# Antibody recognition of a bacterial DUF4920 domain-containing protein

The antibody covers a surface of strands and loops on a bacterial DUF4920 domain-containing protein, where aliphatic and aromatic side chains lie beside a cluster of charges. All structures and binding effects here are computed rather than measured, and may be mistaken.

Target: MTSRNIAFMTGVLFFMLSGPVASQDWVDIKNPKELRALYSNKTFRSTYLGVPVVEHFRADGKGILISAELRTPCTWEVKGNDQVCVSDEKGTDCYKFQRNKKNREEYVRLRQGRPFMTILKVEDGVPEF

Starting antibody Fv, numbered sequentially along each chain: VH: EVQLVQSGAEVKKPGSSVKVSCKASGGTFSDDAFSWVRQAPGQGLEWMGGIAPFFGAANYAQKFQGRVTITADESTSTAYMELSSLRSEDTAVYYCARITYDQEGFSSWGQGTLVTVSS VL: NFMLTQPHSVSESPGKTVTISCTRSSGSITSSSIYWYQQRPGSAPTTVIYRDSNRPSGVPDRFSGSIDSSSNSASLTISGLKTEDEADYYCQSLDSSTPAMVFGGGTKLTVL

Modelled complex:
């Protein structure tokens, strides 16, 4: 096995030993058109610390959080180039997003720089239960 | 540092309901999640459900769907579990347990609340 | 949709090492993190391992957790056994398909 093969095998071992491959697989979304497309007529399915949360966002900036019997209305707005802010009766929270390079249906939502509902599943249209 | 203090023991008749409280101190109540886990005499731990106060959203184990209601009051930092249509097999110690983002598992447990269901 | 199976009981002498297994019945053990709880008689559970192998502050380093993908199992290992380690031990994981939190049946550790 040559050094080039070892570098490719070290590249393989390098890939295998490169623990942050998952972090290198995520790209920040810094395009407001892309953020609007992420939300408009979309349903987010995720879990938060073991609790499932379903959120639906309409193209007109309205949305709703759904969990079992709970229905919480909200509004959403793209802010700047890289944030979506969601407002309800409790106040406003703003999020940044990363997309998985290898699976374009997987997203990470970040609140205050920390993952918030790690790995979102995003679906078109209204939620089906 | 973080403490969960539960309401006291209760004796109930079959067919009634019980509501157990779990007051949290320390940490950030709204950012965490709270689960209810019960343990019948001589038995193992059984997850009943949990709540994420930030969303006000709850999740229930299928076995308890329709009989259990889990709520949270952010103003008092208190989670509640109400179990209805009680049966003798619901006799158990009921624990609340806190889930923090950094551990994502149960990081602290309440002292437990004994609920005895007898006629 | 899966179960976590633990031995009903294990026993070992002080100073020795014990391993408690936790086998997942369907799907991969690596699909979700594994947690371990200790429950001494008459007490609430306490966390001894989170996210497969991490120890909370105050848990001695003689407690360790591991994952074995080939046997589809997790293990809690307690070395240098002390009489105070006599307790019930539960593994736990998240079933993301339901979703639901799943406990193993528990293992009674006796230190003779």
């Amino acid at each position: 096995m040559t050094s080039r093969n070892i570098a490719f095998m070290t590249g393989v071992l390098f890939f295998m030993l490169s623990g942050p491959v998952a972090s290198q697989d995520w790209v920040d979304i810094k395009n407001p058109k892309e953020l609007r497309a992420l939300y408009s007529n979309k349903t987010f399915r995720s879990t938060y610390l073991g609790v499932p949360v379903v959120e639906h966002f309409r193209a007109d900036g309205k949305g709703i959080l759904i969990s079992a019997e709970l229905r919480t209305p909200c509004t959403w707005e793209v802010k700047g180039n890289d944030q979506v802010c969601v407002s309800d009766e409790k106040g406003t929270d703003c999020y940044k997003f990363q997309r998985n390079k290898k699976n374009r249906e997987e997203y990470v939502r970040l609140r205050q720089g920390r993952p918030f509902m790690t790995i979102l599943k995003v679906e078109d249209g209204v939620p089906e239960f | 540092e973080v403490q969960l203090v539960q309401s006291g023991a209760e004796v109930k008749k079959p067919g009634s309901s019980v509501k157990v409280s779990c007051k949290a101190s320390g940490g950030t109540f709204s950012d965490d999640a709270f689960s209810w886990v019960r343990q019948a005499p001589g038995q193992g731990l059984e997850w009943m459900g949990g709540i994420a106060p930030f969303f006000g959203a709850a999740n229930y184990a299928q076995k308890f769907q329709g009989r259990v209601t889990i709520t949270a009051d952010e103003s008092t930092s208190t989670a509640y579990m109400e179990l209805s249509s009680l049966r003798s097999e619901d006799t158990a110690v009921y624990y609340c347990a806190r889930i923090t983002y950094d551990q994502e598992g149960f990081s602290s447990w309440g002292q437990g609340t004994l609920v005895t269901v007898s006629s | 949709n899966f179960m976590l199976t633990q031995p009903h009981s294990v026993s070992e002498s002080p100073g020795k090492t014990v391993t408690i297994s936790c086998t997942r019945s369907s799907g991969s053990i690596t699909s979700s993190s594994i947690y371990w709880y200790q429950q001494r008689p008459g007490s609430a559970p306490t966390t001894v391992i989170y996210r497969d192998s991490n120890r909370p502050s105050g848990v001695p380093d003689r407690f360790s957790g591991s994952i074995d993908s080939s046997s589809n199992s997790a293990s809690l290992t307690i070395s240098g056994l002390k009489t105070e380690d006599e307790a019930d031990y539960y593994c736990q994981s998240l079933d993301s398909s339901t979703p639901a939190m799943v406990f193993g049946g528990g293992t009674k550790l006796t230190v003779l």

In the starting model, heavy-chain Phe55 rests on a hydrophobic patch of target Tyr48, Val53, Leu65, Phe116 and Met117. Heavy-chain Ala33 and Ile99 meet target Leu49, while heavy-chain Asp31 and Glu74 form salt bridges with target Arg111 and Lys90, respectively. Each mutant is compared with the parent sequence, meaning the best design at that point.

## CDR-H1 and CDR-H2 against the strands

Heavy-chain A57M+A58Y is predicted to impair binding. Both CDR-H2 alanines graze target Val51 and Ser67, and Ala57 also approaches target Leu70. The mutant cannot be placed reliably on the target, so its contacts are unknown. There may be too little room for one or both larger side chains.

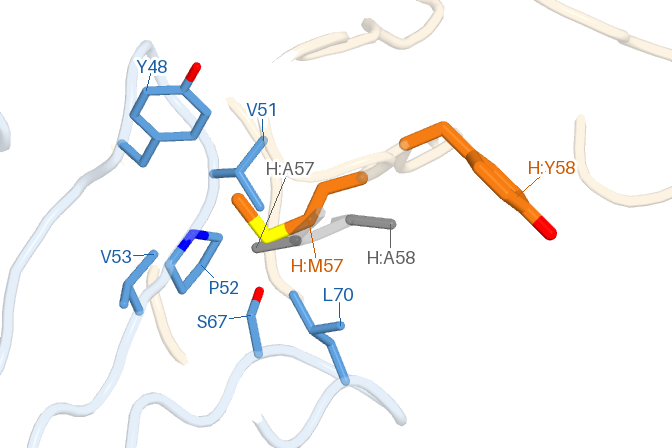
Heavy-chain A57M+A58Y near target Val51, Ser67 and Leu70, with old side chains gray, new ones orange and target residues blue. The close-ups each come from a single predicted structure, whose polar contacts are dashed; a bond that most other predictions lack is treated as absent in the text.

Predicted affinity is lower for heavy-chain D31Q+A58T. Besides pairing with target Arg111, Asp31 of CDR-H1 makes a backbone hydrogen bond to target Tyr48. Neutral glutamine cannot keep the salt bridge, but the mutant's binding mode is uncertain, and the threonine may share responsibility.

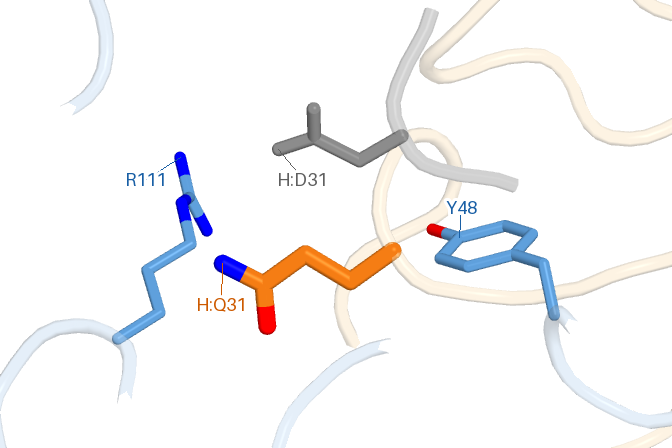
Heavy-chain D31Q with target Tyr48 and Arg111.

Heavy-chain D31T alone is computed to be unfavorable. No dependable complex emerges, but the effect can now be assigned to position 31. Threonine could still hydrogen-bond through its backbone, so losing the negative charge opposite target Arg111 is the likelier cause.

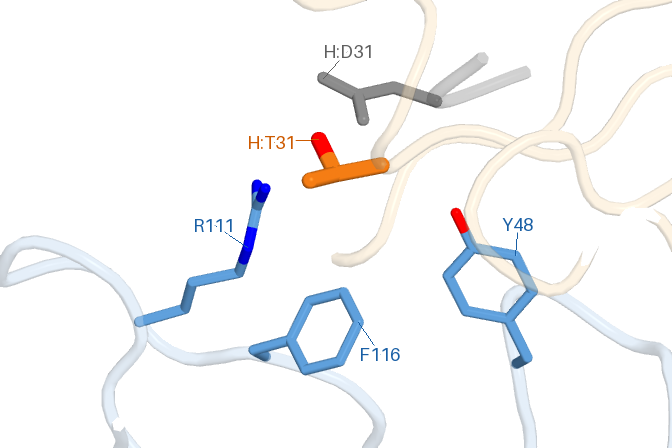
Heavy-chain D31T with target Tyr48, Arg111 and Phe116.

Heavy-chain G50F is predicted to be roughly neutral. The glycine only brushes target Val51, whereas phenylalanine lies against target Leu49, and the antibody shifts. Heavy-chain Tyr101 gains contact with target Phe116, and light-chain Leu94 with target Leu49. In exchange, heavy-chain Ala33 and Ala52 leave target Leu49 and Val51, and heavy-chain Asn59 loses its hydrogen bond to the backbone of target Gly50. Gains and losses appear to cancel, and the parent sequence is retained.

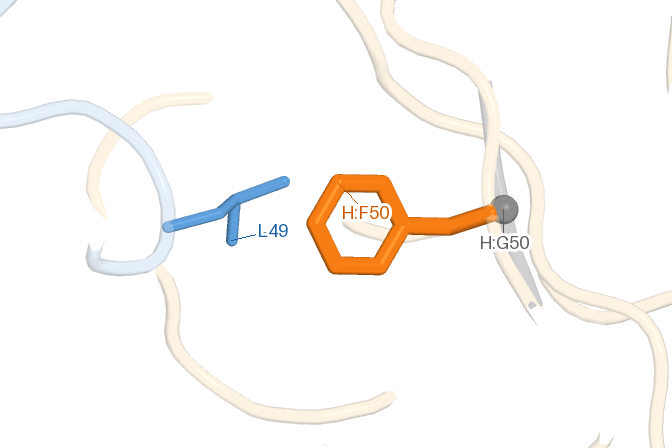
Heavy-chain G50F beside target Leu49, with the earlier antibody superimposed on the new pose.

## Around target Leu49 and the charged cluster

With heavy-chain A58V+T100G, predicted affinity decreases. Ala58 lightly touches target Val51 and Ser67, as Thr100 of CDR-H3 does target Leu49. A branched valine might crowd its neighbors, or glycine might loosen the loop, but there is no trustworthy model of the mutant to distinguish these possibilities.

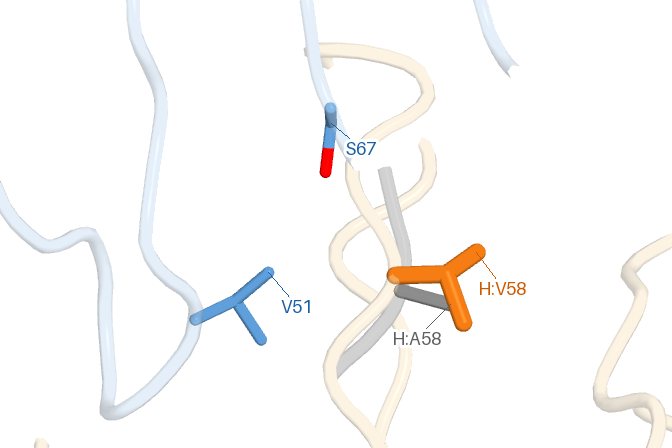
Heavy-chain A58V, overlaid on the parent pose, with target Val51 and Ser67.

Heavy-chain A33Q+T100W is predicted to be deleterious. Both mutations add bulk near target Leu49, against which the methyl group of Ala33 sits. Crowding is plausible, although the new contacts are unresolved and neither mutation is tested alone.

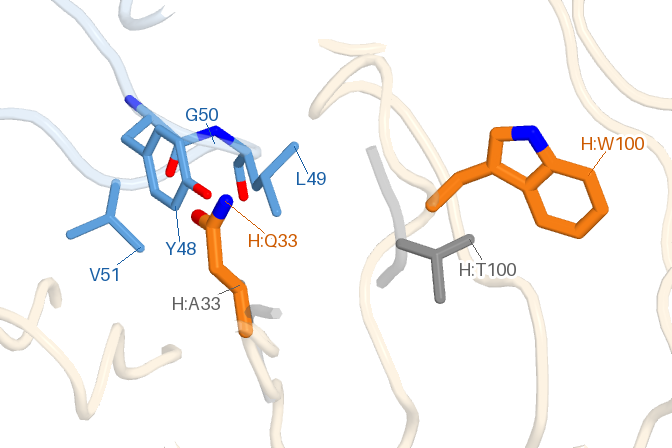
Heavy-chain A33Q+T100W, overlaid on the parent pose, with target Tyr48 through Val51.

The heavy-chain pair D31F+A33W lowers predicted affinity. It removes the charge facing target Arg111 and puts a large indole where alanine meets target Leu49. With no convincing placement for the mutant, either lost attraction or poor fit could be responsible.

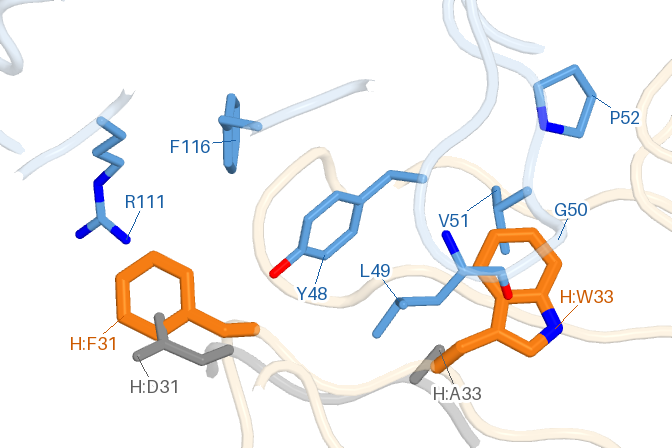
Heavy-chain D31F+A33W in the parent pose, near target Tyr48, Leu49 and Arg111.

Heavy-chain F54Y is computed to be unfavorable. Phe54 lies against target Asp93, Arg111 and Phe116, and its backbone hydrogen-bonds to target Lys90. Tyrosine adds only a hydroxyl, yet the complex is no longer well defined. That hydroxyl may lack space, or a partner to repay the cost of shedding water.

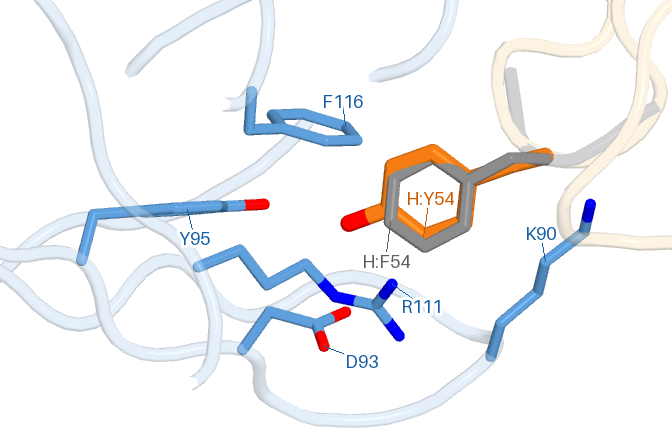
Heavy-chain F54Y in the parent pose, among target Lys90, Asp93, Tyr95, Arg111 and Phe116.

For heavy-chain D32L+P53D, predicted affinity is lower. Asp32 skims target Leu49, and the backbone of Pro53 accepts a hydrogen bond from target Lys90. Because proline restricts backbone motion, its replacement may unsettle CDR-H2. The mutant's geometry is uncertain, however, and the leucine could also contribute.

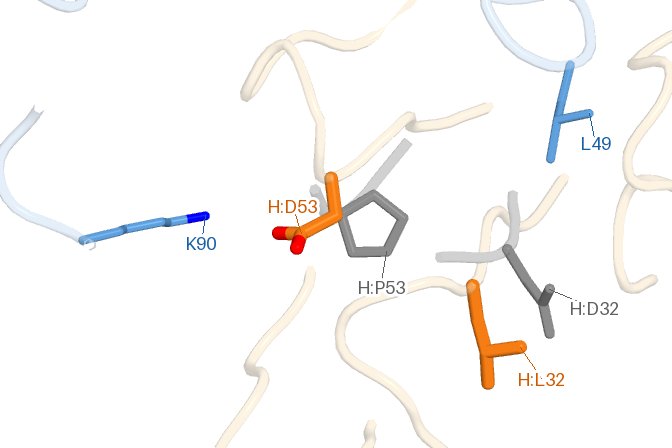
Heavy-chain D32L+P53D, overlaid on the parent pose, with target Leu49 and Lys90.

Heavy-chain D31F+A33V is predicted to impair binding. Valine is a more modest neighbor for target Leu49 than tryptophan, but the salt bridge to target Arg111 is again impossible, and no reliable arrangement is found. Every mutant lacking Asp31 fares worse, so this result says little about valine itself. The starting design remains the parent sequence.

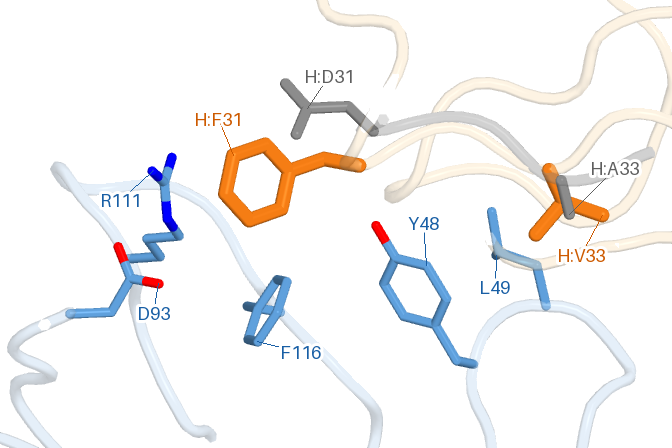
Heavy-chain D31F+A33V with target Tyr48, Leu49 and Arg111.

## CDR-H3 and the hydrophobic surface

Heavy-chain Y101R is predicted to improve binding greatly. Tyrosine rests against target Pro115, whereas arginine hydrogen-bonds to that residue's backbone and lies along target Leu49. The antibody shifts, bringing light-chain Leu94 against target Gly50 and breaking the bond from heavy-chain Asn59 to that glycine. A flexible hydrocarbon stem with a hydrogen-bonding tip seems to suit a site that offers both a leucine and accessible backbone. This mutant becomes the parent sequence.

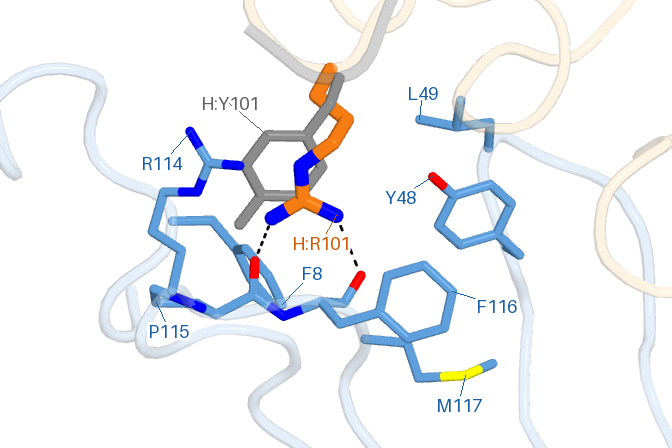
Heavy-chain Y101R with target Leu49, Pro115 and Phe116.

On this background, heavy-chain A33K+I51L sharply decreases predicted affinity. Ile51 has only marginal contact with target Val51, while Ala33 sits directly against target Leu49. A long, charged lysine is probably awkward there, but the mutant has no well-defined bound structure and the two effects cannot be separated.

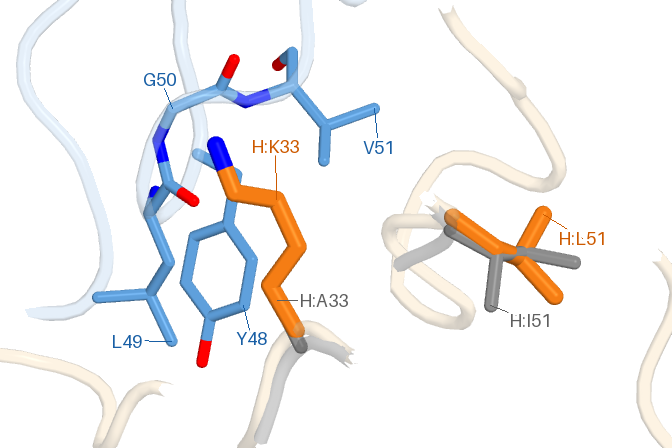
Heavy-chain A33K+I51L in the parent pose, beside target Tyr48 through Val51.

Heavy-chain D102N is predicted to be strongly deleterious. Asp102 makes no persistent contact with the target, and the asparagine mutant cannot be positioned with confidence, so contacts do not explain the result. The carboxylate might help to shape CDR-H3.

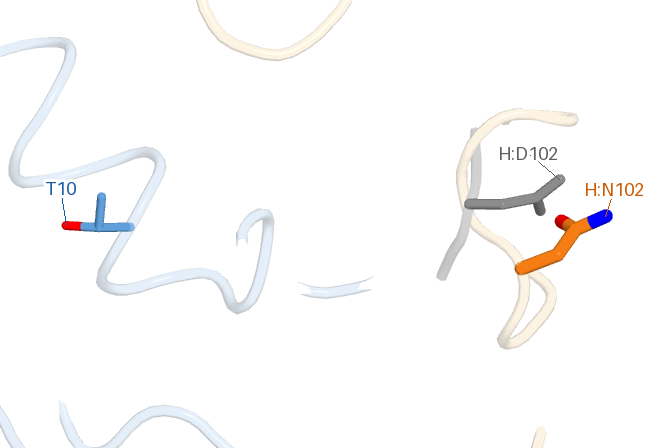
Heavy-chain D102N with target Thr10.

Predicted affinity is far lower with heavy-chain F55E. The phenyl ring covers target Tyr48, Val53, Leu65, Phe116 and Met117, and no credible complex is obtained without it. Glutamate would presumably give up much of this packing while bringing a charge into nonpolar surroundings.

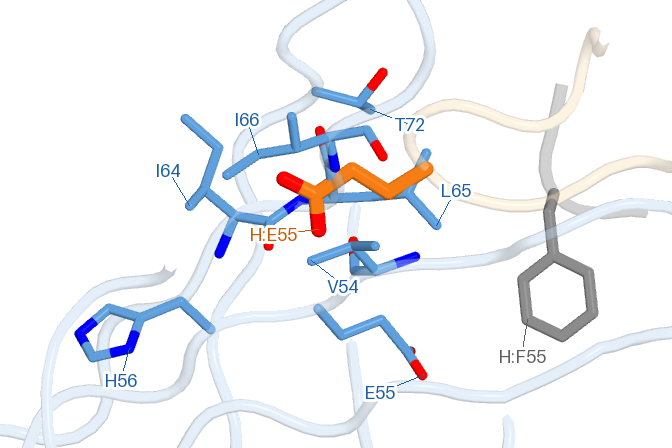
Heavy-chain F55E, overlaid on the parent pose, with target Glu55, Ile64, Leu65 and Ile66.

## CDR-L3 and the heavy-chain loops

The combination heavy-chain S30R + light-chain P99S increases predicted affinity. Ser30 has no lasting target contact, whereas arginine forms a salt bridge with target Asp93, despite approaching the like charge of target Arg111. In CDR-L3, serine keeps proline's contact with target Pro52. The new ion pair is a plausible source of the gain, but neither mutation is isolated. Both enter the parent sequence.

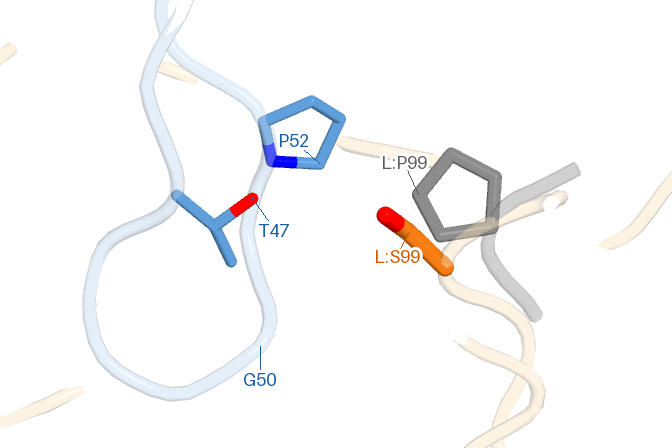
Light-chain P99S with target Thr47, Gly50 and Pro52.

Heavy-chain R101Q + light-chain M101W is computed to be favorable. Glutamine preserves the packing against target Leu49, while the hydrogen bond moves from the backbone of target Pro115 to that of Phe116. A positive charge thus appears dispensable here. On the light chain, methionine's glancing contact with target Leu49 gives way to tryptophan's with target Gly50. The benefit can be assigned only to the pair, and both mutations are carried forward.

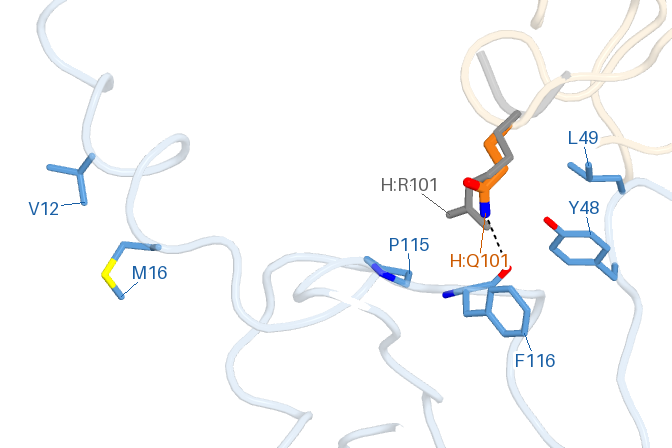
Heavy-chain R101Q with target Leu49, Pro115 and Phe116.

Heavy-chain T100R is predicted to impair binding. Threonine grazes target Leu49, but arginine finds no stable partner on the target and the antibody shifts. So faint a lost contact hardly explains the result, which may instead reflect a disturbed CDR-H3. The mutation is not kept.

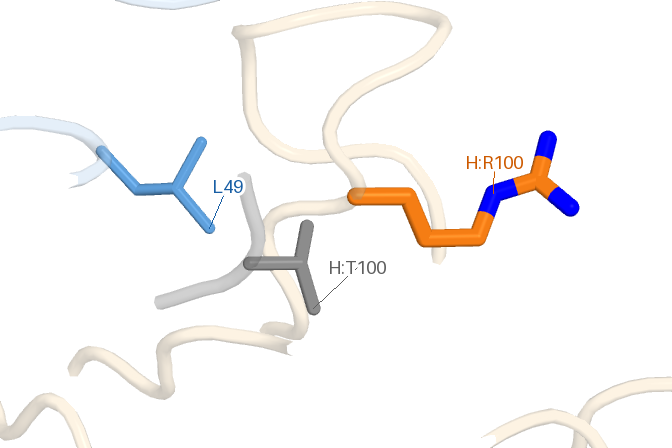
Heavy-chain T100R with target Leu49.

## The interface as a whole

The best design of the series carries heavy-chain S30R+Y101Q and light-chain P99S+M101W. Its interface is modelled with confidence, and its predicted affinity is far higher than that of the starting antibody.

Final sequence: VH: EVQLVQSGAEVKKPGSSVKVSCKASGGTFRDDAFSWVRQAPGQGLEWMGGIAPFFGAANYAQKFQGRVTITADESTSTAYMELSSLRSEDTAVYYCARITQDQEGFSSWGQGTLVTVSS VL: NFMLTQPHSVSESPGKTVTISCTRSSGSITSSSIYWYQQRPGSAPTTVIYRDSNRPSGVPDRFSGSIDSSSNSASLTISGLKTEDEADYYCQSLDSSTSAWVFGGGTKLTVL

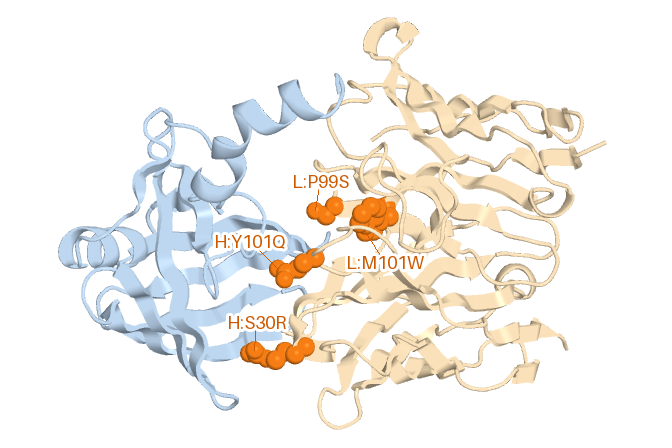
The final complex, with the target pale blue, the antibody pale orange and side chains that differ from the start as orange spheres.

The predictions favor a nonpolar core, with heavy-chain Phe55 on the hydrophobic patch, heavy-chain Phe54 against target Asp93, Arg111 and Phe116, and heavy-chain Ala33 and Ile99 on target Leu49. Beside it they favor complementary charges: heavy-chain Arg30, Asp31 and Glu74 opposite target Asp93, Arg111 and Lys90, respectively. At heavy-chain position 101, the preference is for a flexible hydrogen-bond donor, arginine or glutamine, that lies against target Leu49 and reaches the target backbone at Pro115 or Phe116. Light-chain Leu94 and Ser99 extend the footprint over target Gly50 and Pro52.

The predictions disfavor removing the acid at heavy-chain position 31 or 102, and introducing heavy-chain Tyr54, Glu55 or Arg100. They also lean toward keeping heavy-chain Ala33 and Ala58 small, the latter hydrogen-bonding through its backbone to target Ser67 in the final model, although the evidence at those positions comes only from double mutants.